# Remodeling a Minibinder Against the MaoC/PaaZ C-terminal Domain-Containing Protein

The target is the MaoC/PaaZ C-terminal domain-containing protein from Frisingicoccus sp.

Target sequence: MNDFKVPYEVGFTTHFSKTVSEADVYSFAGISGDMNRAHLNDQYMKTTDIGQRVAHGMLTLSIASAAETALLDAKFQEMEEAGISYLSAGYEHVRFIKPVLFGDTLNVSYELTDVNHETKKTIGRLTVVNQRDEVVCIGDHILKFFLKTK

Starting minibinder: MSPEEKAAFARVKEIRARTSELAEEAVSSSTSEERREELFDEIDSLFGELQEIAAKHPNFKEASSGGYNGVIAIKD

Folding the sequences together gives this model.
């Protein structure tokens, strides 16, 4: 049994919002190497049922992760005083539901759905909706907490 | 577009609407983990159906990228 409790409760929620720009997508294509026509070729995408270029699903997830930072920042002082640290242990059940278009505003919600004081893990649900309240991406994010050495 | 292609395109629209509904249920706080896994399986199956639709209709084009499924291009 560890000497500390995870300093969060189920239901704790943070948010982040960002509009996706053409520059964001082009930068992500360069960073990731994903040069698929769906992200880069507007003339081609006009022939599709989508009708325009779409952001990478992974760019959407990367933007969503900013809400995780807001969660960690909320308890930064408490964790520092208690000597508690954390790591991001990964993602599960990530789904890219609808295309994200250039100019879409992504509204991210990150809600803790499980807090396990024995394993020192939390599960946070990422829900990304656009400016039309349509779900575009969902996923579960895992944090692991531990006591700092020294 | 032929009647068959119109029916296939109508199915694409249904699939996109259905995956949105399933995703909304999957993020609900009242949804059990077992039910959420079933919803993800159903979403995955529906995206598979989009790929099958693209394969069956020679005038449709499939476009996919890392992390996105089910972009359906209509030729001409």
């Amino acid at each position: 049994m560890n000497d500390f409790k995870v300093p969060y409760e189920v239901g704790f929620t943070t948010h982040f919002s960002k509009t996706v720009s053409e520059a964001d997508v082009y930068s992500f294509a360069g960073i990731s190497g994903d040069m698929n026509r769906a992200h880069l070729n507007d003339q081609y995408m006009k022939t599709t049922d989508i009708g325009q270029r779409v952001a990478h699903g992974m760019l959407t997830l990367s933007i969503a992760s900013a809400a995780e930072t807001a969660l960690l920042d909320a308890k930064f002082q408490e964790m520092e005083e208690a000597g508690i640290s954390y790591l991001s242990a990964g993602y599960e059940h990530v789904r890219f539901i609808k295309p994200v278009l250039f100019g879409d505003t992504l509204n991210v919600s990150y809600e803790l759905t499980d807090v396990n004081h024995e394993t020192k893990k939390t599960i946070g649900r990422l829900t990304v909706v656009n400016q039309r309240d349509e779900v575009v991406c969902i996923g579960d994010h895992i944090l692991k907490f531990f006591l700092k050495t020294k | 577009m032929s009647p068959e292609e119109k029916a296939a395109f109508a199915r694409v629209k249904e699939i996109r609407a259905r995956t949105s509904e399933l995703a909304e249920e999957a993020v609900s706080s009242s949804t059990s983990e077992e039910r959420r896994e079933e919803l993800f399986d159903e979403i995955d199956s529906l995206f598979g159906e989009l790929q099958e639709i693209a394969a069956k209709h020679p005038n449709f084009k499939e476009a996919s990228s890392g992390g996105y499924n089910g972009v359906i291009a209509i030729k001409d």

Structures and outcomes alike are computed: each verdict here reports how a prediction model sees the interface, and nothing has been measured at the bench.

## S20W and E62W

The first mutant carries S20W in helix 1 and E62W in strand 1. The pair is computed to be neutral, so the starting design remains the current lead. The binder's Ser20 only grazes target Ile97 and Lys98. Trp20 lies against Lys98 more fully, while position 62 has no lasting contact with the target as Glu or as Trp. Elsewhere, the binder's Glu33 now sits near target Asp140, and both are negative. That unfavorable pairing may offset what the larger Trp20 surface gains.

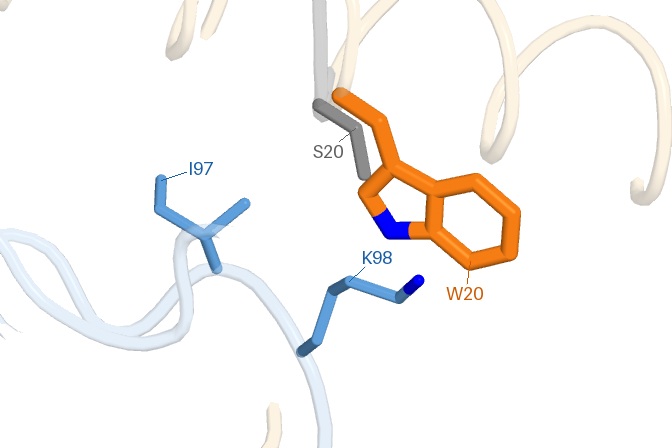
Close-up of S20W with target residues Ile97 and Lys98; the old side chain is gray, the new one orange and the target's residues blue. Each close-up shows one of several predicted models, with close polar atoms joined by dashes; some don't hold up in repeat predictions, and the text doesn't count them.

## A26I and N69D

Here A26I changes helix 1 and N69D changes a loop. The double mutant is computed to be favorable, and both mutations carry forward into the current lead. Ala26 makes only light contact with target Arg125 and Ile138; Ile26 settles firmly against Ile138. Position 69 shows no steady contact before or after. Nearby, the binder's Ala63 gains contact with target Met45, while Val27 loses Ile138 and the backbone of Gly66 loses its hydrogen bond to Asp34. A plausible reason for the gain is that a larger greasy side chain suits greasy Ile138, although N69D came along and its share is unknown.

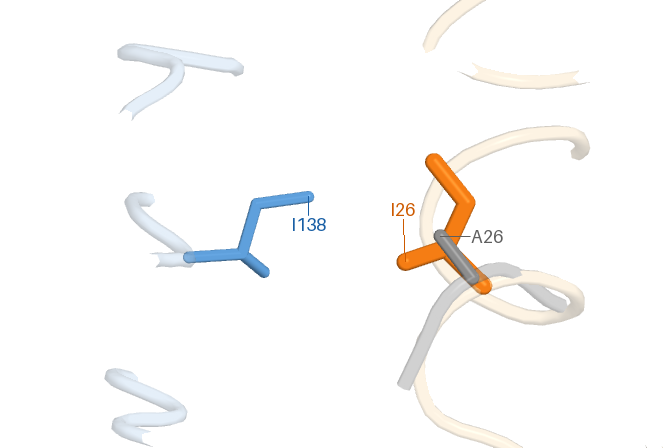
Close-up of A26I with target residue Ile138.

## R16K, I72E and A73Q

This mutant combines R16K in helix 1 with I72E and A73Q in strand 2. Predicted affinity decreases sharply, and the current lead stays as it was. Before the change, the binder's Arg16 forms a salt bridge with target Asp49, Ile72 brushes Asp49, and Ala73 lightly touches Thr47, Thr48 and Asp49. Afterward the model offers no placement it trusts, so there are no new contacts to interpret. One likely contributor is I72E, which would bring a negative charge close to negative Asp49. The three mutations were never separated, so that remains a suspicion.

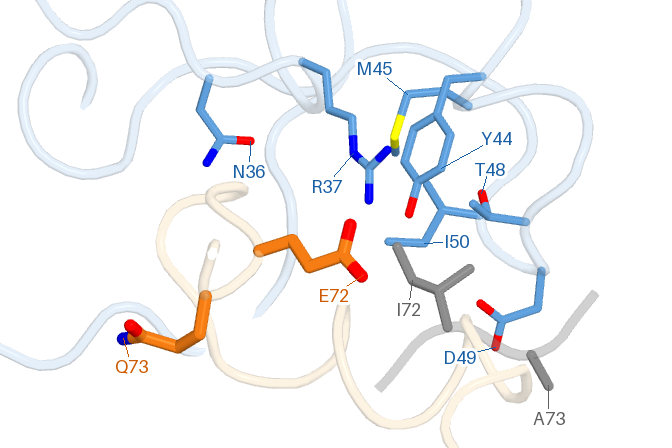
Close-up of I72E and A73Q, the mutant laid onto the earlier design's pose, with target residues Asn36, Arg37, Tyr44, Met45, Thr48, Asp49 and Ile50.

## D44Y and S64L

Now D44Y goes into helix 2 and S64L into a loop. Predicted affinity is essentially unchanged, and the current lead is kept. The binder's Asp44 had a salt bridge with target Arg95; Tyr44 instead lies against His93 and Arg95. Ser64 gives up a backbone hydrogen bond to target Asn36, and Leu64 rests on Ala38. The surroundings adjust too. The binder's Asp69 picks up a salt bridge with Arg95 and Tyr68 reaches Ile97, while Phe40 loses Arg95, Ala63 loses Met45 and Ser65 loses its hydrogen bond to His39. Asp69 may be supplying the negative charge that position 44 no longer offers.

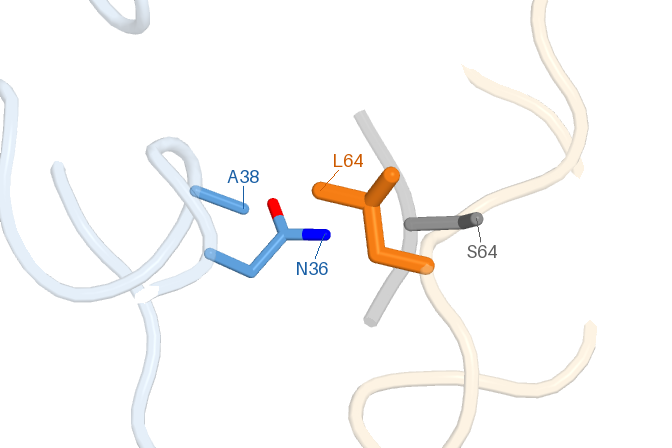
Close-up of S64L with target residues Asn36 and Ala38.

## A23V and V27A

Both mutations in this mutant, A23V and V27A, fall in helix 1. Together they are computed to be strongly unfavorable, and the current lead does not move. In that lead, the binder's Ala23 nestles against target Ile97 and Val135, and Val27 contacts Thr127. With the swap, the model loses confidence in how the binder sits at all. Val is bulkier than Ala, so crowding at position 23 is a reasonable guess, but this mutant cannot separate it from the trimming at position 27.

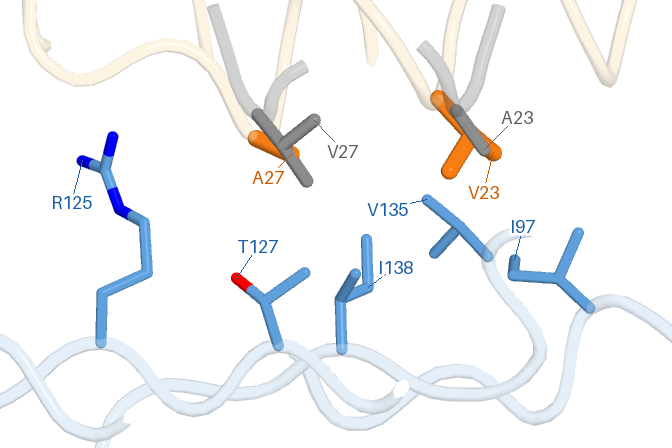
Close-up of A23V and V27A with target residues Ile97, Arg125, Thr127, Val135 and Ile138.

## D44S and A63S

Position 44 in helix 2 returns with D44S, joined by A63S in a loop. The mutant is computed to be neutral, leaving the current lead in place. Ser44 exchanges the salt bridge with target Arg95 for a hydrogen bond to the same residue. Ser63 loses the contact Ala63 had with Met45. The binder's Asp69 now pairs backbone to backbone with target Phe96, and its side chain also bonds to that residue's backbone. Phe47 gains Arg95 as Phe40 loses it. The polar contacts kept or gained around Arg95 and Phe96 may balance the lost charge pairing.

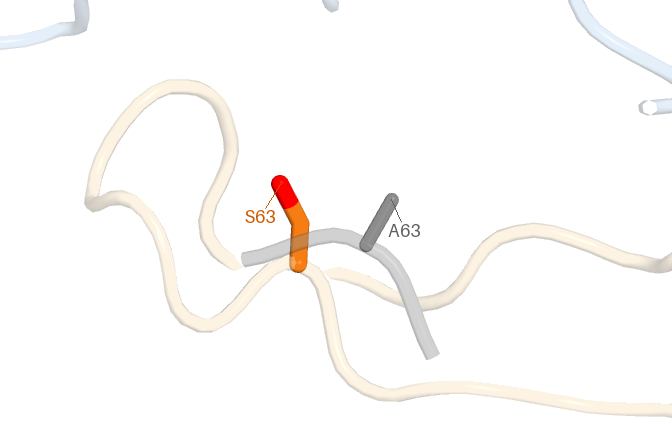
Close-up of A63S, the old binder laid onto the new pose, with no target residue close enough to be drawn.

## A23W, K61N and I74A

A23W in helix 1 is combined with K61N in strand 1 and I74A in a loop. Predicted affinity decreases by a large margin, and the current lead stands. The contacts at stake are the binder's Ala23 against target Ile97 and Val135, Lys61 against Tyr44, and Ile74 lightly touching Thr47 and Thr48. No trustworthy placement comes back for the mutant, so none of these can be followed across. Trp is far larger than Ala, and crowding at position 23 would again fit, as it would for A23V. The other two mutations could still share the blame.

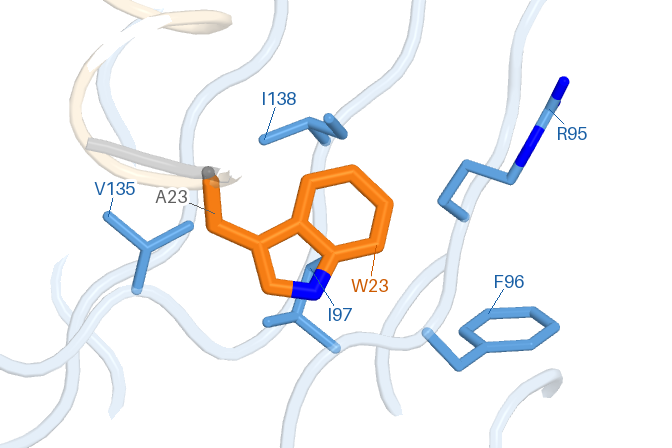
Close-up of A23W, the mutant laid onto the earlier design's pose, with target residues Arg95, Phe96, Ile97, Val135 and Ile138.

## E62Q, A73E and I74E

The mutations are E62Q in strand 1, A73E in strand 2 and I74E in the loop that follows. This combination is computed to be unfavorable, and the current lead is retained. Some contacts improve on paper: Glu73 forms backbone hydrogen bonds with target Asp49 and lies against it, and Glu74 hydrogen-bonds to Tyr44. Val27 also gains Ile138, and Tyr68 gains Ile97. On the other side, position 62 loses its backbone hydrogen bond to target Tyr44, and the binder's Ala63 loses Met45. Placing negative Glu73 beside negative Asp49 probably costs something, though the mutant does not isolate it.

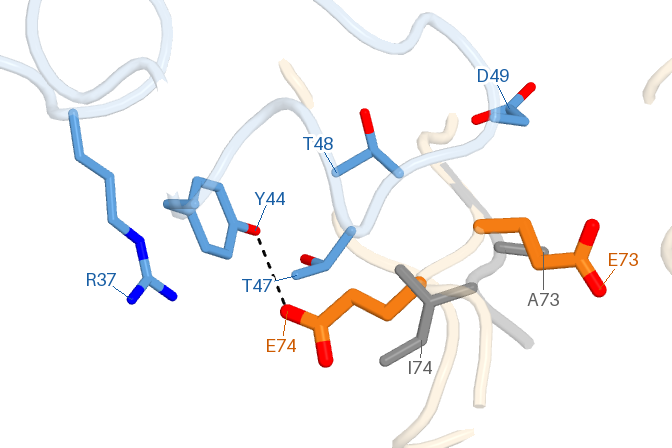
Close-up of A73E and I74E with target residues Arg37, Tyr44, Thr47, Thr48 and Asp49.

## F9W, G66S and A73L

Three regions change at once: F9W in helix 1, G66S in a loop and A73L in strand 2. Predicted affinity increases, and all three mutations join the current lead. Trp9 keeps the contact Phe9 had with target Asp49. Ser66 hydrogen-bonds to Asp34 and His39 and pairs through its backbone with Gly57, where Gly66 had no steady contact. Leu73 gains backbone hydrogen bonds with Asp49. Around them, the binder's Tyr68 reaches Ile97, Asp69 reaches Arg95, and Ala63 moves from Met45 to Tyr44, while Ser65 gives up His39. Ser has a polar side chain that Gly lacks, which may help at position 66, but the credit belongs to the trio.

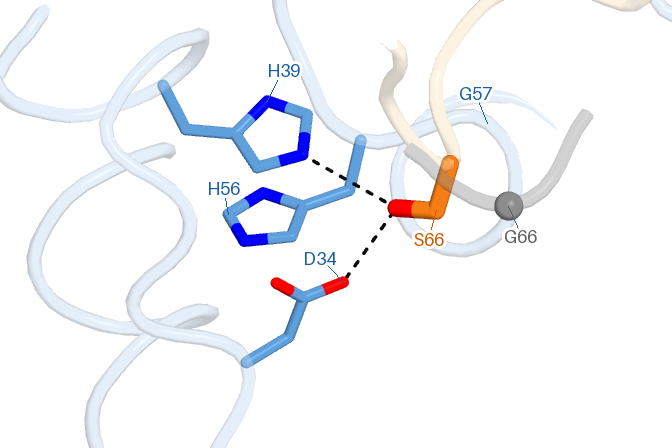
Close-up of G66S, the old binder laid onto the new pose, with target residues Asp34, His39, His56 and Gly57.

## F47M, A63P and L73F

This mutant has F47M in helix 2, A63P in a loop and L73F in strand 2. It is computed to be unfavorable, so the current lead holds. The whole binder shifts on the target. Phe73 loses both of Leu73's backbone hydrogen bonds with target Asp49 and merely skims Ile50. Met47 trades a light touch on Ile97 for one on Phe96, and Pro63 keeps only a weak contact with Tyr44. The binder's Ser66 loses His39 and Gly57, and Tyr68 loses Ile97, while Thr19 gains it. The lost hydrogen bonds are a sensible explanation, but which mutation causes the shift is unclear.

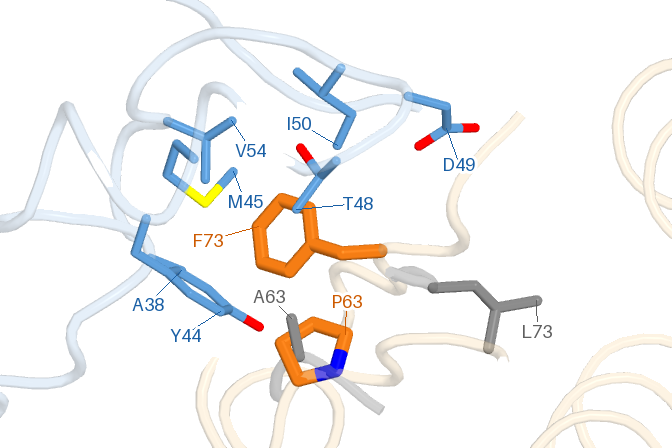
Close-up of L73F and A63P, the old binder laid onto the new pose, with target residues Ala38, Tyr44, Met45, Thr48, Asp49, Ile50 and Val54.

## E33P and L50Q

Both E33P and L50Q lie in helix 2. The pair is computed to be favorable, and it becomes part of the current lead. The contacts alone would not suggest this. The binder's Glu33 had a salt bridge with target Arg125, and Pro33 touches nothing steadily. Position 50 is away from the target with either residue. Leu73 now lies against Asp49 and Lys75 against Thr47, but Ala63 loses Tyr44, and Ser66 loses His39 and Gly57. These exchanges do not account for the improvement, and neither mutation can be given the credit.

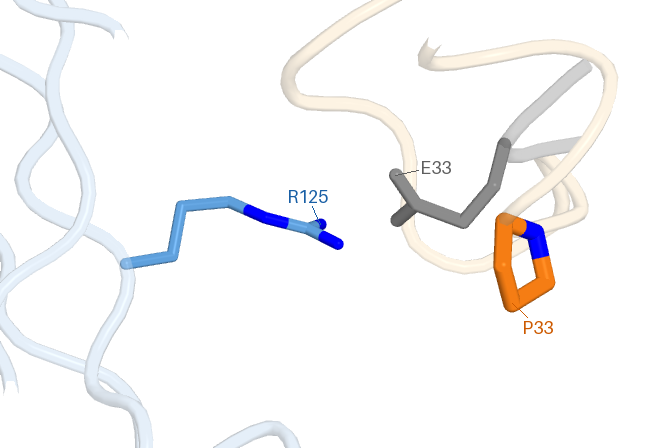
Close-up of E33P with target residue Arg125.

## R16G and F47L

R16G removes a charged side chain from helix 1, and F47L trims a ring in helix 2. Predicted affinity stays level, and the current lead is unchanged. The binder's Arg16 loses its salt bridge with target Asp49, since Gly16 has no side chain to offer. Position 47 has no steady partner before or after in this comparison. Val27 gains contact with Arg125, and Ala23 loses Val135. The model therefore appears to give the Arg16 salt bridge little weight, unless F47L is masking a cost.

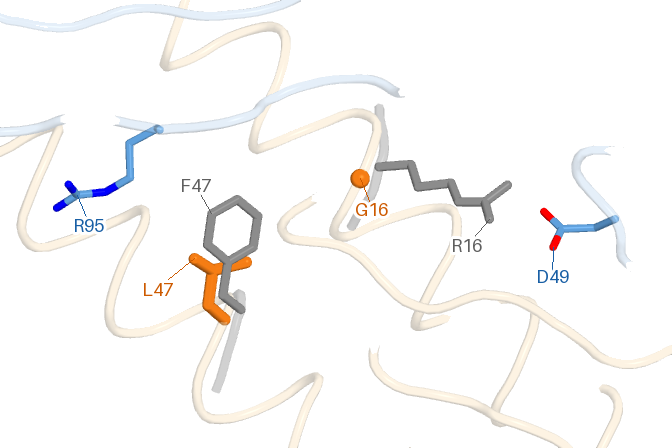
Close-up of R16G and F47L with target residues Asp49 and Arg95.

## S30A and A63M

Two loop positions change here, through S30A and A63M. Predicted affinity increases, and the current lead takes on both mutations. Position 30 has no steady contact with the target as Ser or as Ala. Position 63 goes from no steady contact to a light one, with Met63 reaching target Ala38 and Val54. Met is longer and greasier than Ala, so it may cover these two nonpolar residues better. The contact is weak, however, and S30A may contribute in a way the interface does not show.

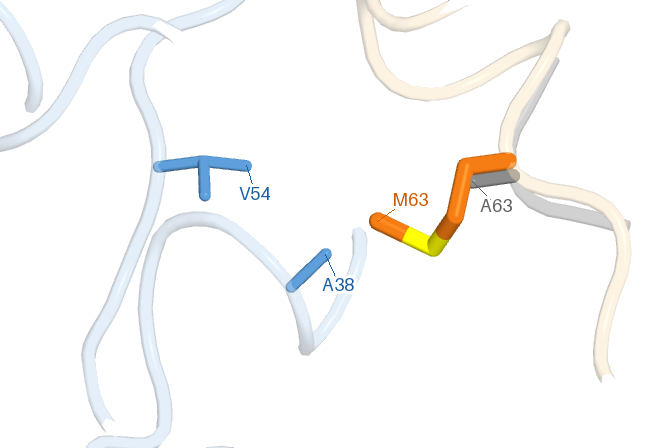
Close-up of A63M with target residues Ala38 and Val54.

## F40V and L73S

F40V shrinks a side chain in helix 2, and L73S swaps a greasy residue for a polar one in strand 2. The mutant is computed to be unfavorable, and the current lead remains. The binder's Phe40 covers target His93, Arg95 and Ile138; Val40 loses His93 and only lightly meets the other two. Ser73, by contrast, keeps every listed contact with Asp49, including the backbone hydrogen bonds. Val27 gains Val135 and Ile43 gains Ile97. The smaller, non-aromatic Val40 probably leaves part of the surface uncovered, though L73S may also matter.

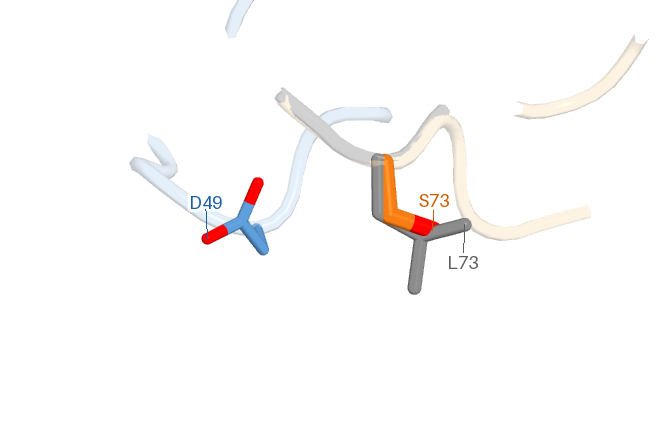
Close-up of L73S with target residue Asp49.

## S66N, D69I and K75L

All three mutations, S66N, D69I and K75L, sit in loops. Predicted affinity decreases sharply, and the current lead is untouched. Asn66 looks well connected: it swaps Ser66's hydrogen bond to target Asn36 for bonds to Asp34 and a backbone pairing with Met58. Leu75 keeps Lys75's backbone pairing with Thr47. Ile69, however, loses every contact Asp69 had with Phe96 and rests on Pro99 instead. The binder's Tyr68 loses Ile97 and Lys98, and Val27 loses its backbone bond to Arg125, while Met63 gains Ala38 and Ile74 gains Tyr44. Ile has no polar side chain to replace Asp69's hydrogen bond, a likely but unisolated cause.

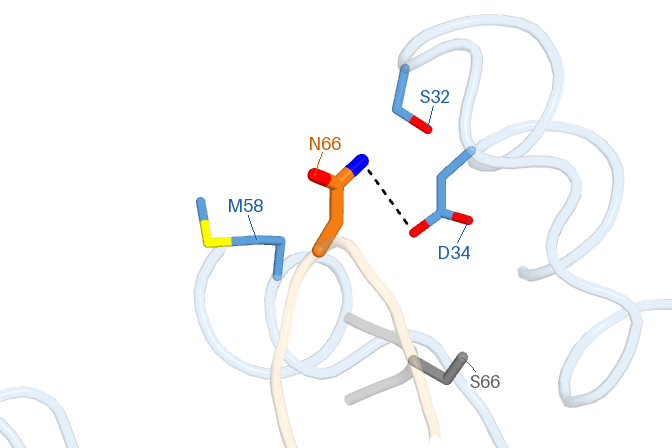
Close-up of S66N, the old binder laid onto the new pose, with target residues Ser32, Asp34 and Met58.

## V27G and F47I

V27G strips a side chain from helix 1, and F47I reshapes one in helix 2. The mutant is computed to be neutral, and the current lead stays put. The binder's Val27 had a backbone hydrogen bond to target Arg125 and good contact with Thr127; Gly27 barely meets either. Ile47 leaves Ile97 for a faint touch on Arg95. In exchange, the backbone of Ile26 takes up a hydrogen bond to Arg125, Ser29 bonds to Glu111, and Ile43 reaches Arg95. These replacements may compensate for what is lost.

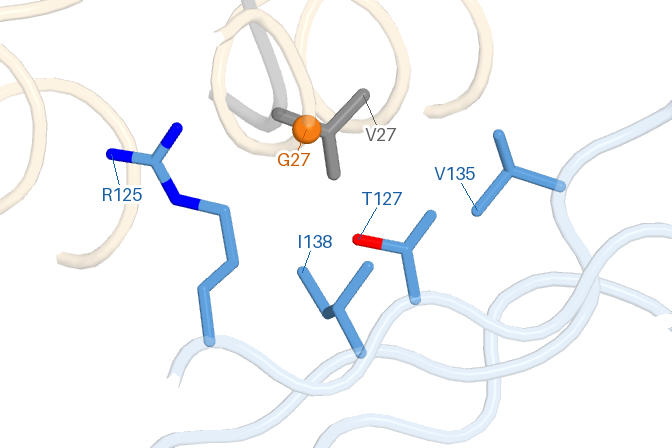
Close-up of V27G with target residues Arg125, Thr127, Val135 and Ile138.

## E24V and D44E

E24V alters helix 1, and D44E lengthens an acidic side chain in helix 2. Predicted affinity shows no real change, and the current lead is kept. The binder's Glu24 lightly touches target Asp133 and Val135; Val24 retains only Val135. Glu44 preserves the salt bridge with Arg95, while Phe40 loses its contact with that residue. Asp and Glu carry the same negative charge, which fits the steady result at position 44.

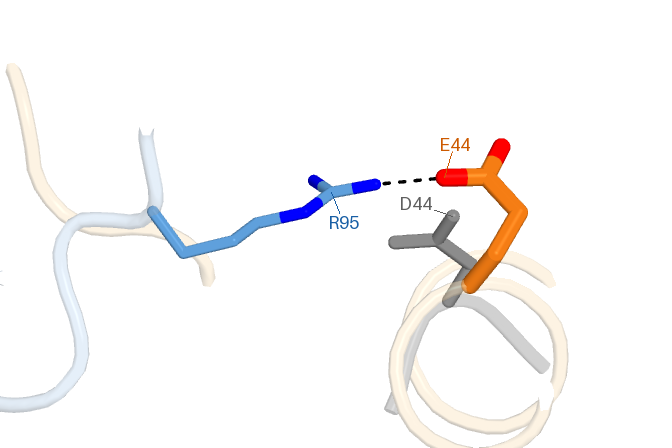
Close-up of D44E with target residue Arg95.

## D44Q and I74V

This mutant pairs D44Q in helix 2 with I74V in a loop. It is computed to be unfavorable, and the current lead is unaltered. Gln44 replaces the salt bridge with target Arg95 by a hydrogen bond, and the binder's Asp69 gains contact with Arg95. Val74 repeats the light touches of Ile74 on Tyr44, Thr47 and Thr48. Losing the negative charge is an inviting explanation, but mutants with neutral Tyr44 or Ser44 came out level in an earlier lead. The contacts leave this decrease only partly explained.

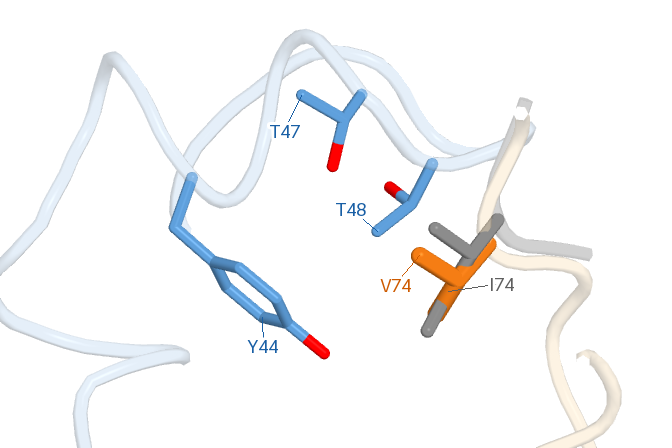
Close-up of I74V with target residues Tyr44, Thr47 and Thr48.

## S20W and L73F

S20W reappears in helix 1, this time with L73F in strand 2. The result is neutral by computation, and the current lead is not replaced. Trp20 again lies on target Lys98, where Ser20 had only a light touch. Phe73 keeps the backbone hydrogen bonds with Asp49 but loses Leu73's side-chain packing there. Since those bonds survive here, unlike in the earlier L73F mutant, they may be what matters most at this position.

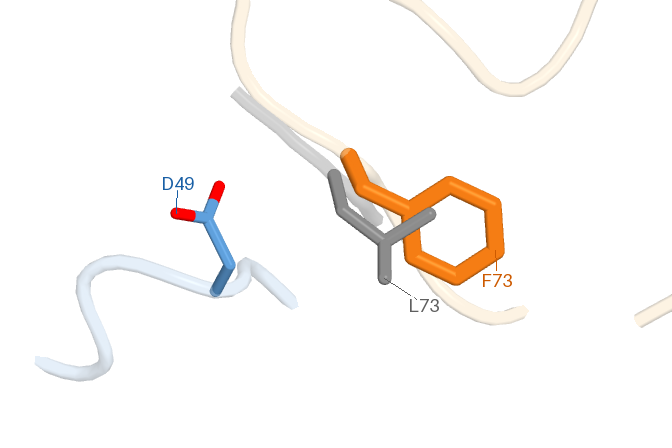
Close-up of L73F with target residue Asp49.

## The overall best design

The strongest design is the lead completed by S30A and A63M. It is predicted to be far better than the starting minibinder, and it also carries F9W, A26I, E33P, L50Q, G66S, N69D and A73L.

Final sequence: MSPEEKAAWARVKEIRARTSELAEEIVSSATSPERREELFDEIDSLFGEQQEIAAKHPNFKEMSSSGYDGVILIKD

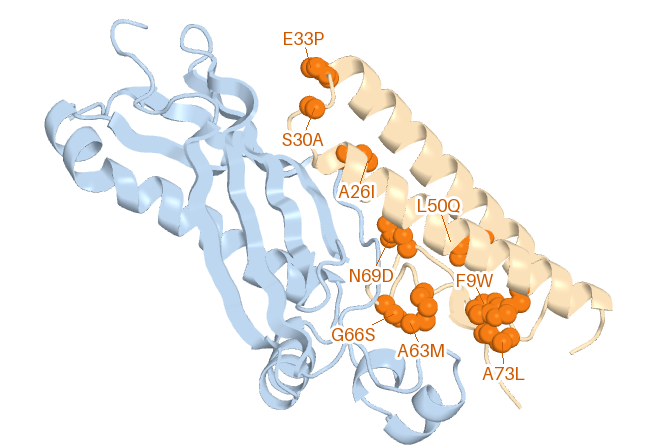
The whole final complex, with the target pale blue, the binder pale orange and the side chains that differ from the start shown as orange spheres.

## What this target wants from a binder

The predictions favor a snug, greasy helix 1. Position 23 faces target Ile97 and Val135 and seems to need something as small as Ala: both mutants with a larger residue there fell sharply, though never with that mutation alone. Ile26 suits Ile138. Position 27 is more forgiving, since Gly was tolerated alongside F47I.

In helix 2, Phe40 is worth keeping as a broad aromatic cover for His93, Arg95 and Ile138. Position 44 favors an acidic residue facing Arg95. Asp and Glu score alike, and Ser and Tyr were tolerated, but the mutant with Gln was worse. Arg36, never varied, forms a salt bridge with Asp140.

The loop and strand near the binder's end carry much of the polar pairing. A polar Ser66 and an acidic Asp69 are the favored choices, with Asp69 bonding to the backbone of Phe96; replacing it with greasy Ile coincided with a large loss. Tyr68, also never varied, covers Ile97, Lys98 and Pro99. At position 73, Leu is favored, with backbone hydrogen bonds to Asp49 intact. Negative charge at positions 72 and 73 is best avoided near Asp49, a caution drawn from combined mutations.

Some contacts look better than they score. Trp20 covers Lys98 without a predicted gain, and losing Arg16's salt bridge brought no predicted loss. Meanwhile, E33P with L50Q helped for reasons the interface does not reveal. Counting contacts is not enough: the predictions favor side chains whose size and charge match the target residues they meet.